# Nanobody variants against a Bacteroidota CoA-binding domain

The target was a CoA-binding domain-containing protein from Bacteroidota, and the sequence used may represent a single domain of it.

Target sequence: MKKTTLVIGASLNESRYSNKAIRLLVENEINTLAIGIKEGEVSDVHICVEKELFENIDTVTLYINPIIQKGYYDYILSLKPVRVIFNPGTENNEFIEILKSNNILVEEACTLVLLSTNQYN

Starting nanobody (VHH): EVQLVESGGGLVQPGGSLTLSCAASGFTGLLLFMAWYRQAPGKKRELVAGITYNGRTYYMDSVKGRFTISRDNAKNSVYLQMNSLRAEDTAVYYCATMLLDRDELVDVWGQGTLVTVSS

The two are predicted to dock like this:
């Protein structure tokens, strides 16, 4: 079963690092799902605007700031991911402690760099 | 007007050492990843070594143990210490960075510096 990555904070703007992350995830043949504030597509990945009940999420990669994250705590926990990645500017000690207490791996890293250097897995 | 300026290239004998330097200027934001790529004549450009804003490093297999990458965030600079150089290390070495400014990412490349390993 392919491991699935959910991008939260997806953007249609090609200059945004969350947009580049989706394109690089697809290029690396990683099953990719996306949530953002504006519906659309990036590399054939549909950006959902609602908190969809996705199954089998291995990794959640965050592109939302800590204030916005507060509204996602319960949702992300409900997905039971193996790992949550905090990209630069999204670091949140409160949520990191919550994730660790729920046996979810936490990584403070840039998803683009992990992919570009073969360190994503 | 982001600029990356490489220095330190030159001619060196096999087994010798060189230090490449790269300084970034003319930007605001965060240098997420600073890296050295190389391209030999007739070959594809390849990632040699890289270092992230928080210190995670990467090395291609053929340079592990011989090359060391480091960065000085105060000087916005990245360094590649190249030891035990071999003829196959001959290439143009390019400094590159992923610059993040206000959630926008820009890939920036230097002009390159030539390293020649020859007796």
């Amino acid at each position: 079963m392919k491991k699935t990555t959910l991008v939260i904070g997806a953007s249609l703007n090609e200059s945004r690092y969350s947009n580049k992350a989706i394109r690089l995830l697809v290029e690396n043949e990683i099953n990719t799902l996306a949530i953002g504030i504006k519906e659309g597509e990036v590399s054939d990945v549909h950006i959902c605007v609602e908190k969809e009940l996705f199954e089998n999420i291995d990794t959640v990669t965050l592109y939302i700031n800590p204030i916005i994250q507060k509204g996602y705590y319960d949702y992300i926990l409900s997905l039971k991911p193996v790992r949550v990645i905090f990209n630069p500017g999204t670091e949140n000690n409160e949520f990191i402690e919550i994730l660790k207490s729920n046996n979810i791996l936490v990584e403070e890293a840039c998803t683009l760099v992990l992919l570009s250097t073969n360190q994503y897995n | 007007e982001v600029q990356l300026v490489e220095s330190g290239g030159g001619l060196v004998q096999p087994g010798g050492s060189l230090t490449l330097s790269c300084a970034a200027s003319g930007f605001t934001g965060l240098l997420l990843f600073m890296a050295w790529y190389r391209q030999a004549p007739g070959k594809k450009r390849e990632l040699v070594a890289g270092i992230t804003y928080n210190g995670r490093t990467y090395y291609m297999d053929s340079v592990k143990g011989r090359f060391t990458i480091s960065r000085d965030n105060a000087k916005n600079s990245v360094y590649l210490q190249m030891n035990s150089l071999r003829a196959e290390d001959t290439a143009v070495y390019y400094c590159a960075t992923m610059l993040l400014d206000r959630d926008e990412l820009v890939d920036v490349w230097g002009q390159g510096t030539l390293v020649t390993v020859s007796s």

The site on the target combined a loop and helix from Asn13 to Lys20, the loop residues Pro88 and Glu91, and a stretch from Glu107 to Gln119 running through strand, loop and helix. All structures were computed, and each edit's effect was judged from the predicted interface, with nothing measured. Every step edited the baseline, meaning the best nanobody up to that point.

## Thr52 to Ala

Changing Thr52 to Ala in CDR2 gave a design that scored far above the start. The starting nanobody could not be placed reliably on the target, whereas this one took up a pose with Ala52 just grazing target Val113. So light a contact suggests that the gain came from removing threonine's larger, polar branch beside a hydrophobic helix residue. Ala52 entered the baseline.

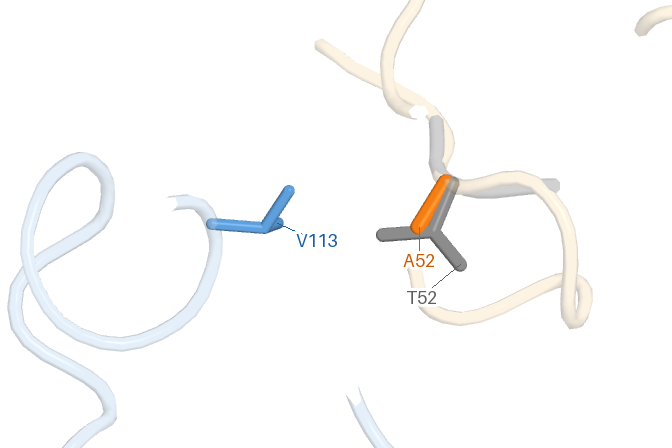
Thr52 to Ala is shown beside target Val113, with the old side chain gray, the new one orange and the target's residues blue. Dashes in these pictures mark polar contacts in a single prediction; the description keeps to bonds found in a majority of the models.

## Arg56 to Tyr

The calculation strongly disfavored Arg56 to Tyr in CDR2. The arginine had formed a salt bridge with target Glu107 while lying against target Leu114 and Gln119, and with tyrosine the complex had no dependable pose. An aromatic ring offers packing surface, but it probably could not replace arginine's charge and flexible reach. Arg56 stayed.

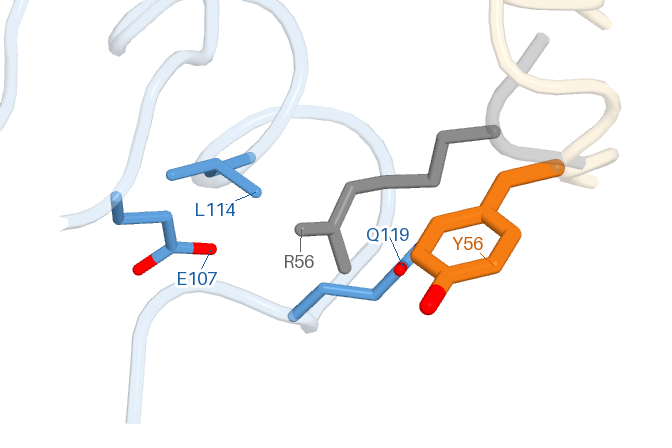
Arg56 to Tyr is shown with target Glu107, Leu114 and Gln119.

## Leu30 to Asn and Phe33 to Pro

Two CDR1 edits, Leu30 to Asn and Phe33 to Pro, together scored far below the baseline and were dropped. Leu30 had brushed target Pro88, and Phe33 had covered target Val113 and Thr117. Afterwards the nanobody's placement was uncertain. Proline may have removed packing and strained the backbone, and asparagine may have been too polar, but this step could not separate the effects.

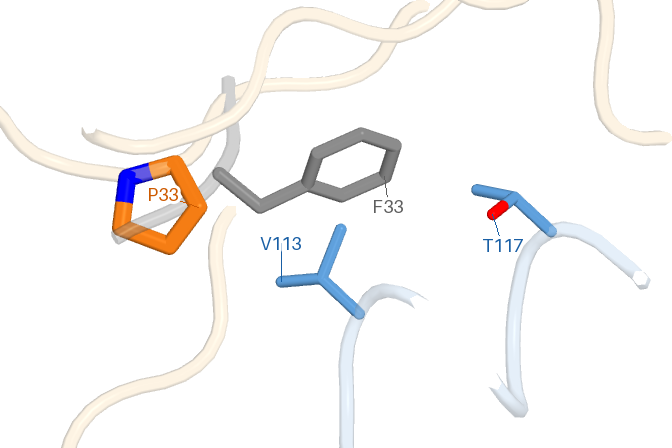
Phe33 to Pro appears near target Val113 and Thr117, with the variant laid onto the earlier design's pose.

## Leu30 to Tyr

Leu30 to Tyr, made alone, also scored far below the baseline. Although leucine had made only a glancing contact with target Pro88, the tyrosine variant no longer docked convincingly. That contact hardly explains so large a loss, though the bulkier ring might have disturbed the shape of CDR1. Leucine was retained.

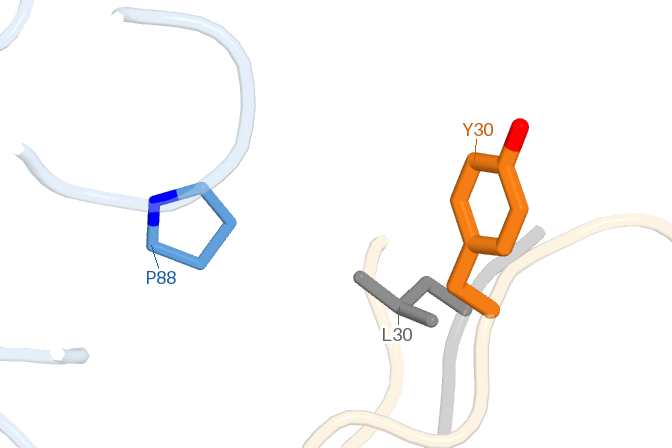
Leu30 to Tyr is overlaid on the earlier design's pose beside target Pro88.

## Asp103 to Ile

In CDR3, Asp103 to Ile scored about level with the baseline. Both residues rested against target Tyr17 and made a backbone-to-backbone hydrogen bond with it, and isoleucine also packed against target Arg16. A main-chain bond can survive a change of side chain, which may explain the tolerance. The edit was not adopted.

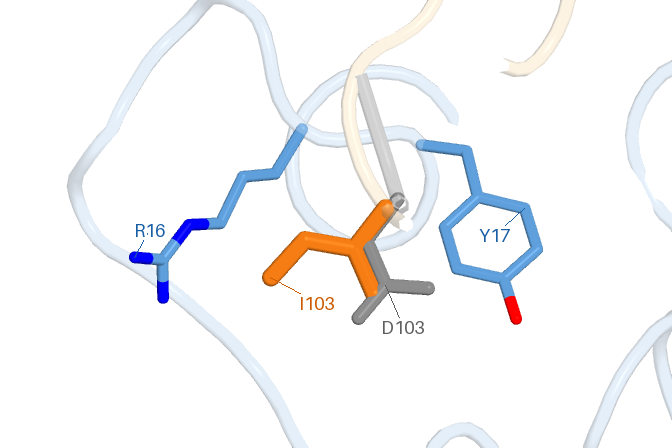
Asp103 to Ile is shown with target Arg16 and Tyr17.

## Arg56 to Gly

Arg56 to Gly was heavily disfavored and left the baseline unchanged. With no side chain, the position lost its salt bridge to target Glu107 and its packing against target Leu114 and Gln119. Since both a large ring and the smallest residue had fared badly here, arginine's combination of length and positive charge seemed to matter.

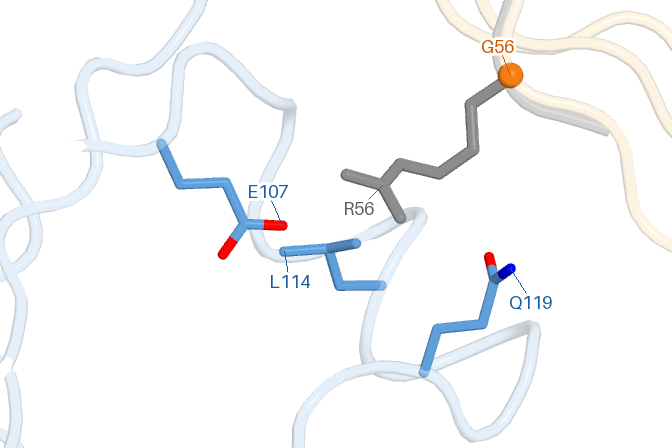
Target Glu107, Leu114 and Gln119 are drawn around the Arg56 to Gly edit.

## Thr57 to Ile and Leu105 to Val

Thr57 to Ile in CDR2, paired with Leu105 to Val in CDR3, scored far above the baseline. Position 57 kept its backbone hydrogen bond to target Gln119, and position 105 kept its backbone bonds to target Ser15 and Lys20. The packing shifted, however: leucine had leaned on target Lys20, while valine sat against target Tyr17 and Leu112. Nearby, the nanobody's Asp103 gained a salt bridge with target Arg16.

The shorter valine may have let CDR3 settle onto a more hydrophobic patch, but neither edit was tested alone, so the credit belongs to the pair. Both were carried forward.

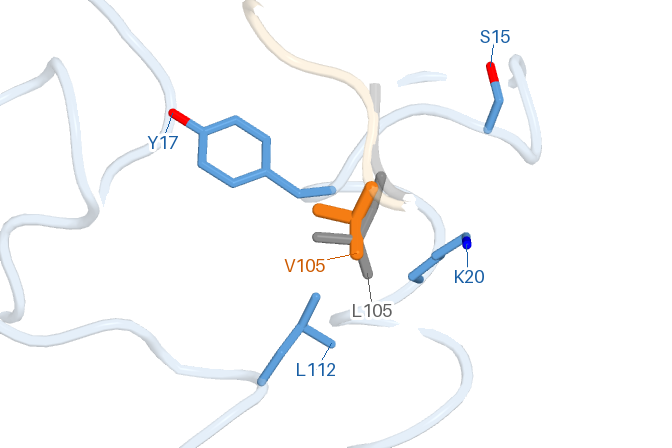
Leu105 to Val is shown among target Ser15, Tyr17, Lys20 and Leu112.

## Glu104 to Val

The calculation was essentially indifferent to Glu104 to Val in CDR3. Glutamate had hydrogen-bonded to target Ser15 and packed against both it and target Arg16, whereas valine kept only the packing on the serine. The charge and hydrogen bond thus appeared dispensable, at least with a compact replacement. The baseline kept Glu104.

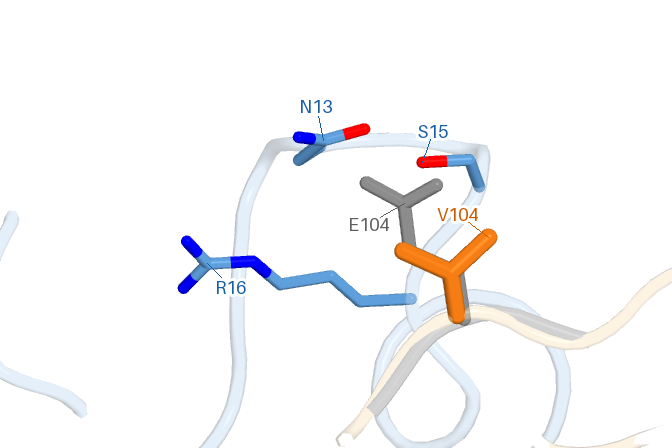
Glu104 to Val is shown beside target Asn13, Ser15 and Arg16.

## Arg56 to Pro and Glu104 to Leu

Combining Arg56 to Pro with Glu104 to Leu gave a variant that scored below the baseline and was set aside. Proline held none of arginine's contacts, including the salt bridge to target Glu107, and neighboring Ile57 lost its backbone bond to target Gln119. Leu104 still lay against target Ser15 and Arg16, without the hydrogen bond. New packing of the nanobody's Leu32 on target Cys110 and its Met98 on target Val113 did not make up the difference. Earlier steps point to position 56 as the likelier cause, although it was not isolated here.

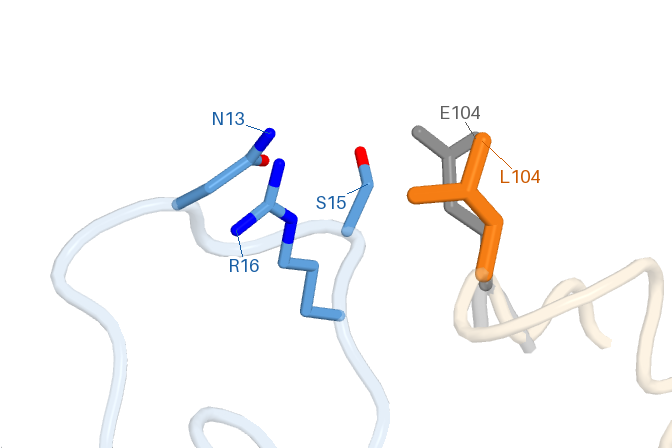
Glu104 to Leu is drawn with target Asn13, Ser15 and Arg16.

## Val106 to Thr

Val106 to Thr in CDR3 was neither favored nor disfavored. Valine had only skimmed target Lys20, and threonine made no consistent contact. A similarly shaped, more polar residue was probably easy to accommodate at the edge of the interface. Val106 remained.

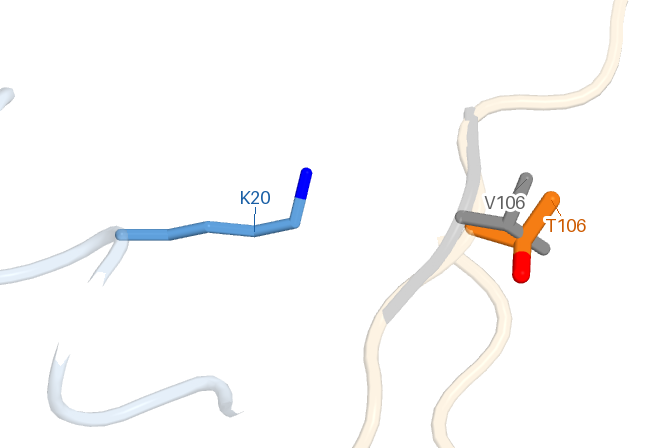
Val106 to Thr is shown near target Lys20.

## Leu32 to Lys and Leu100 to Ile

With Leu32 to Lys in CDR1 and Leu100 to Ile in CDR3, the design scored far below the baseline. The leucines had packed against target Pro88 and Tyr17 respectively, and the variant had no reliable docking position. A charge beside the nonpolar proline ring could have been costly, as could altered branching against the tyrosine. Their shares were unresolved, and neither edit was kept.

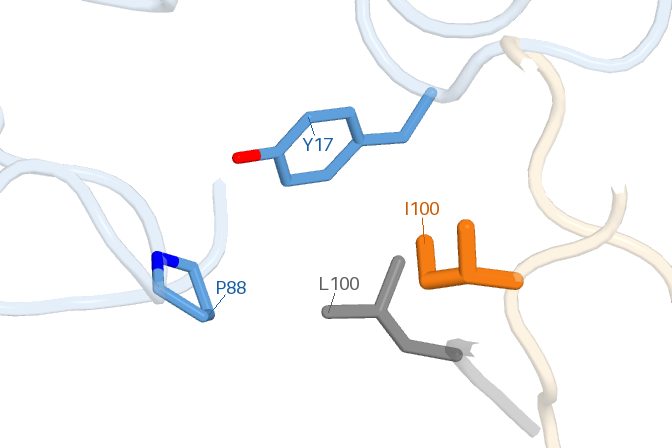
Leu100 to Ile appears with target Tyr17 and Pro88, the variant superimposed on the earlier design's pose.

## Val105 to Phe

Val105 to Phe was strongly disfavored by the calculation. The ring touched target Tyr17, Lys20 and Leu112, and the backbone bond to target Ser15 survived, but the one to target Lys20 disappeared. The nanobody's Asp103 lost its salt bridge with target Arg16 and its packing on target Tyr17, while Ile57 lost its bond to target Gln119. Such scattered losses suggest that the large ring pushed the nanobody out of position. Valine stayed.

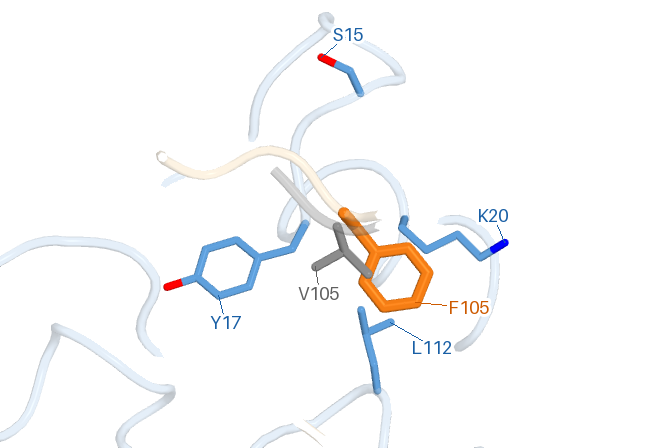
Val105 to Phe is drawn among target Ser15, Tyr17, Lys20 and Leu112.

## Tyr53 to Ala

Trimming Tyr53 to Ala in CDR2 put the design far below the baseline, and the edit was discarded. Tyrosine had rested on target Pro88, while alanine had no lasting contact. The bond from Ile57 to target Gln119 and the salt bridge from Asp103 to target Arg16 also vanished. Aromatic rings pack well against proline, and this pairing may have steadied the wider interface.

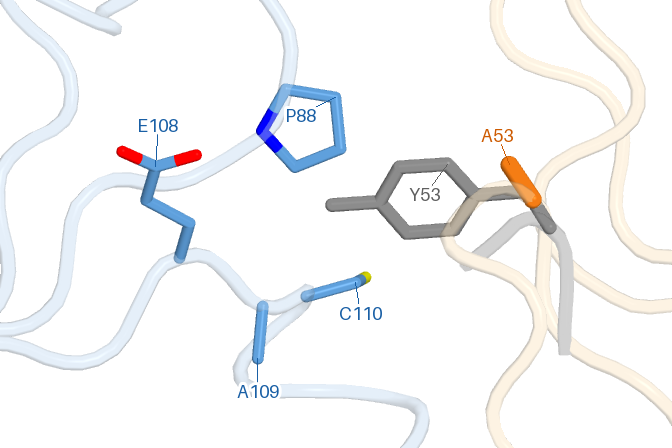
Tyr53 to Ala is shown with target Pro88, Glu108, Ala109 and Cys110.

## Ile57 to Gly and Tyr58 to Arg

The adjacent CDR2 edits Ile57 to Gly and Tyr58 to Arg were heavily disfavored as a pair. Ile57 had bonded through its backbone to target Gln119, and Tyr58 had lain against target Thr117. The variant's pose was poorly defined. Glycine may have loosened the backbone, or arginine may have been a poor substitute for the flat ring. Neither went forward.

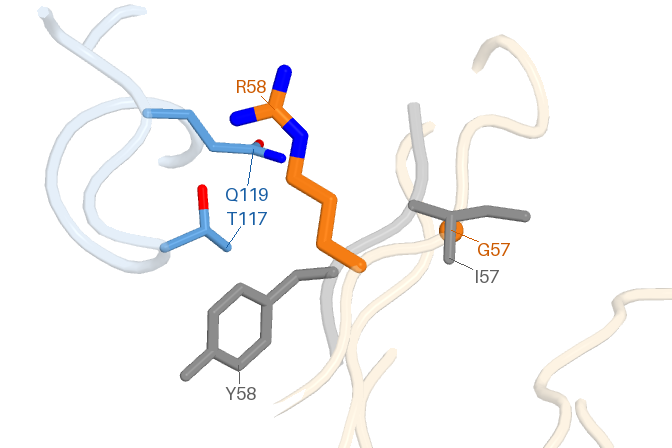
Ile57 to Gly and Tyr58 to Arg are laid onto the earlier design's pose beside target Thr117 and Gln119.

## Glu104 to Trp

Glu104 to Trp scored far below the baseline and was not kept. Tryptophan still packed against target Ser15 but lost the hydrogen bond to it and the contact with target Arg16, while the nanobody's Leu32 gained packing on target Cys110. Valine had given up the same contacts harmlessly, so those losses do not explain the result. Tryptophan's bulk is a possible cause.

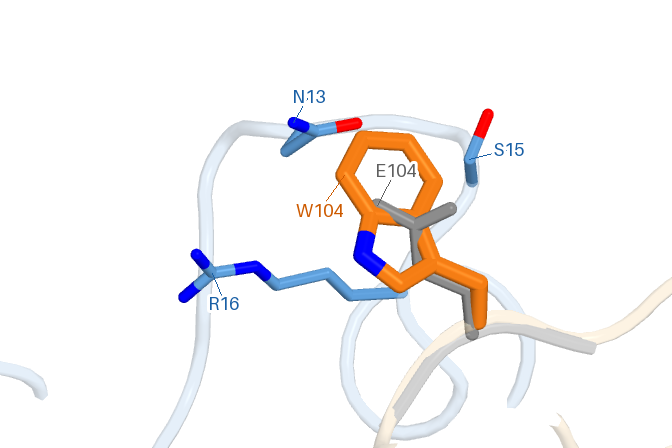
Glu104 to Trp is shown next to target Asn13, Ser15 and Arg16.

## Arg56 to Glu and Ile57 to Gln

The calculation strongly disfavored Arg56 to Glu together with Ile57 to Gln. Both positions disengaged, giving up the salt bridge to target Glu107, the packing on target Leu114 and Gln119, and the backbone bond to the latter. The nanobody's Tyr58 picked up contacts with target Val113 and Gln119 without rescuing the design. Repulsion between the two glutamates is plausible, although the edit at 57 may have contributed. The baseline stood.

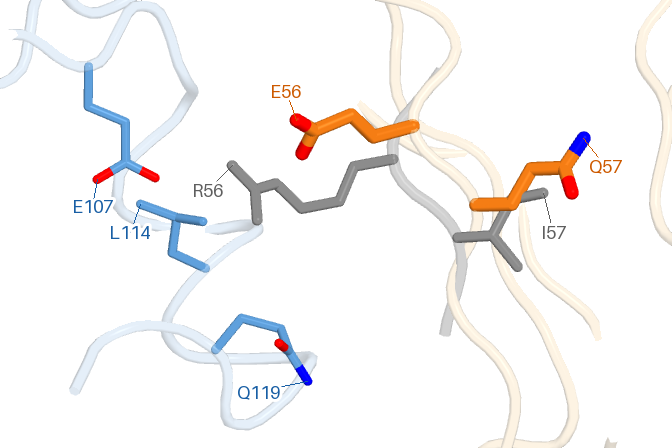
Arg56 to Glu and Ile57 to Gln are drawn with target Glu107, Leu114 and Gln119.

## Tyr53 to Arg

Changing Tyr53 to Arg left the design scoring far below the baseline. Arginine exchanged the packing on target Pro88 for a salt bridge with target Glu91. Taken with the alanine variant, this suggested that the ring's fit on the proline mattered more than an added charge pair, which is often worth little when exposed to water. Tyr53 was retained.

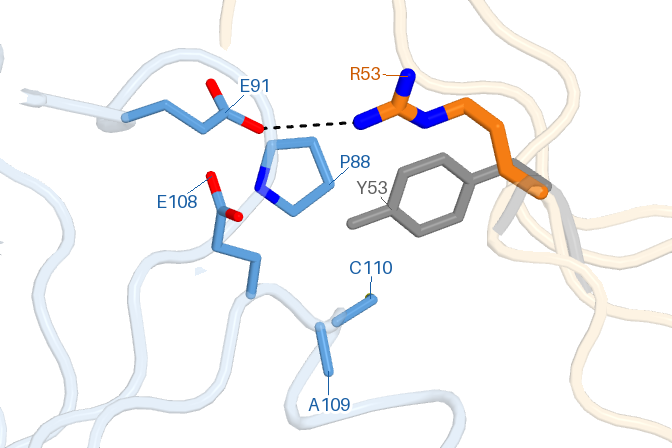
Tyr53 to Arg is shown with target Pro88, Glu91, Glu108, Ala109 and Cys110.

## Phe33 to Leu

Phe33 to Leu in CDR1 scored above the baseline and was adopted. Leucine packed against target Val113 and Thr117, just as phenylalanine had, so the contact partners alone do not explain the gain. The smaller hydrophobic side chain may have fitted the helix surface more comfortably.

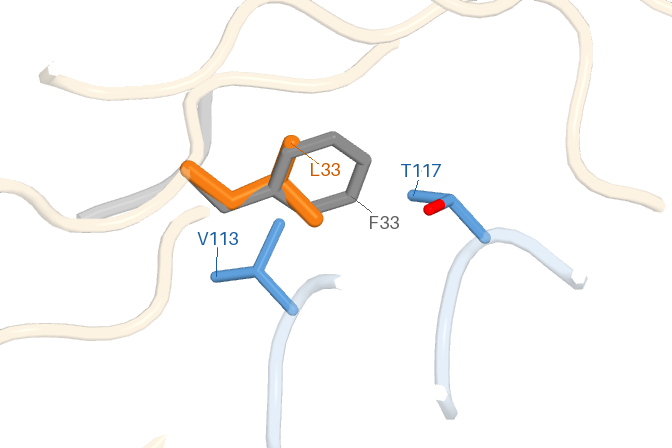
Phe33 to Leu is shown against target Val113 and Thr117.

## The design with Leu33, Ala52, Ile57 and Val105

The best design carried Phe33 to Leu, Thr52 to Ala, Thr57 to Ile and Leu105 to Val. It scored far above the start, and its interface was predicted with confidence.

Final sequence: EVQLVESGGGLVQPGGSLTLSCAASGFTGLLLLMAWYRQAPGKKRELVAGIAYNGRIYYMDSVKGRFTISRDNAKNSVYLQMNSLRAEDTAVYYCATMLLDRDEVVDVWGQGTLVTVSS

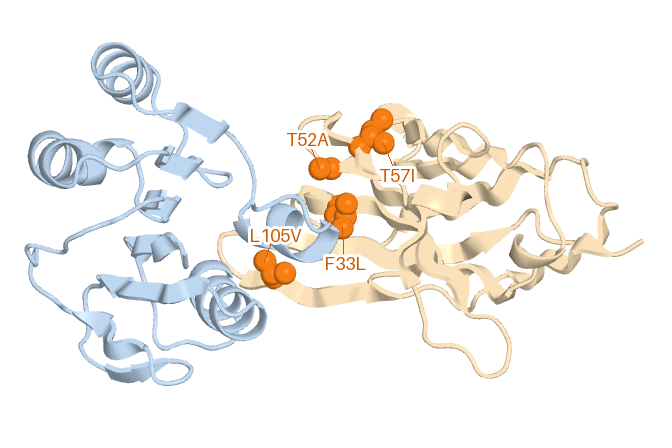
The whole final complex is shown with the target pale blue, the nanobody pale orange and the side chains that differ from the start as orange spheres.

## What the predictions favored

In CDR2, the predictions favored arginine at 56, reaching target Glu107 and lying along target Leu114 and Gln119. They also favored tyrosine at 53 against target Pro88, a proline that the nanobody's Leu30, Leu32 and Leu100 contacted as well. Facing target Val113 and Thr117, the preferred arrangement had a small residue at 52 and a medium-sized hydrophobic one at 33. The nanobody's Tyr58 and framework Leu47 added packing on that threonine, and the backbone of Ile57 bonded to target Gln119.

CDR3 held target Ser15, Tyr17 and Lys20 through backbone hydrogen bonds from positions 103 and 105. Compact valine at 105 did best, having arrived together with Ile57. There was more freedom nearby, where isoleucine at 103, valine at 104 and threonine at 106 each made little difference.

The changes to avoid, by these predictions, were replacing Arg56, removing the ring at 53 even in exchange for a salt bridge, and placing large aromatic residues at 30, 104 or 105. Proline at 33, lysine at 32, glycine at 57 and arginine at 58 were also suspect, although each was disfavored only as part of a pair.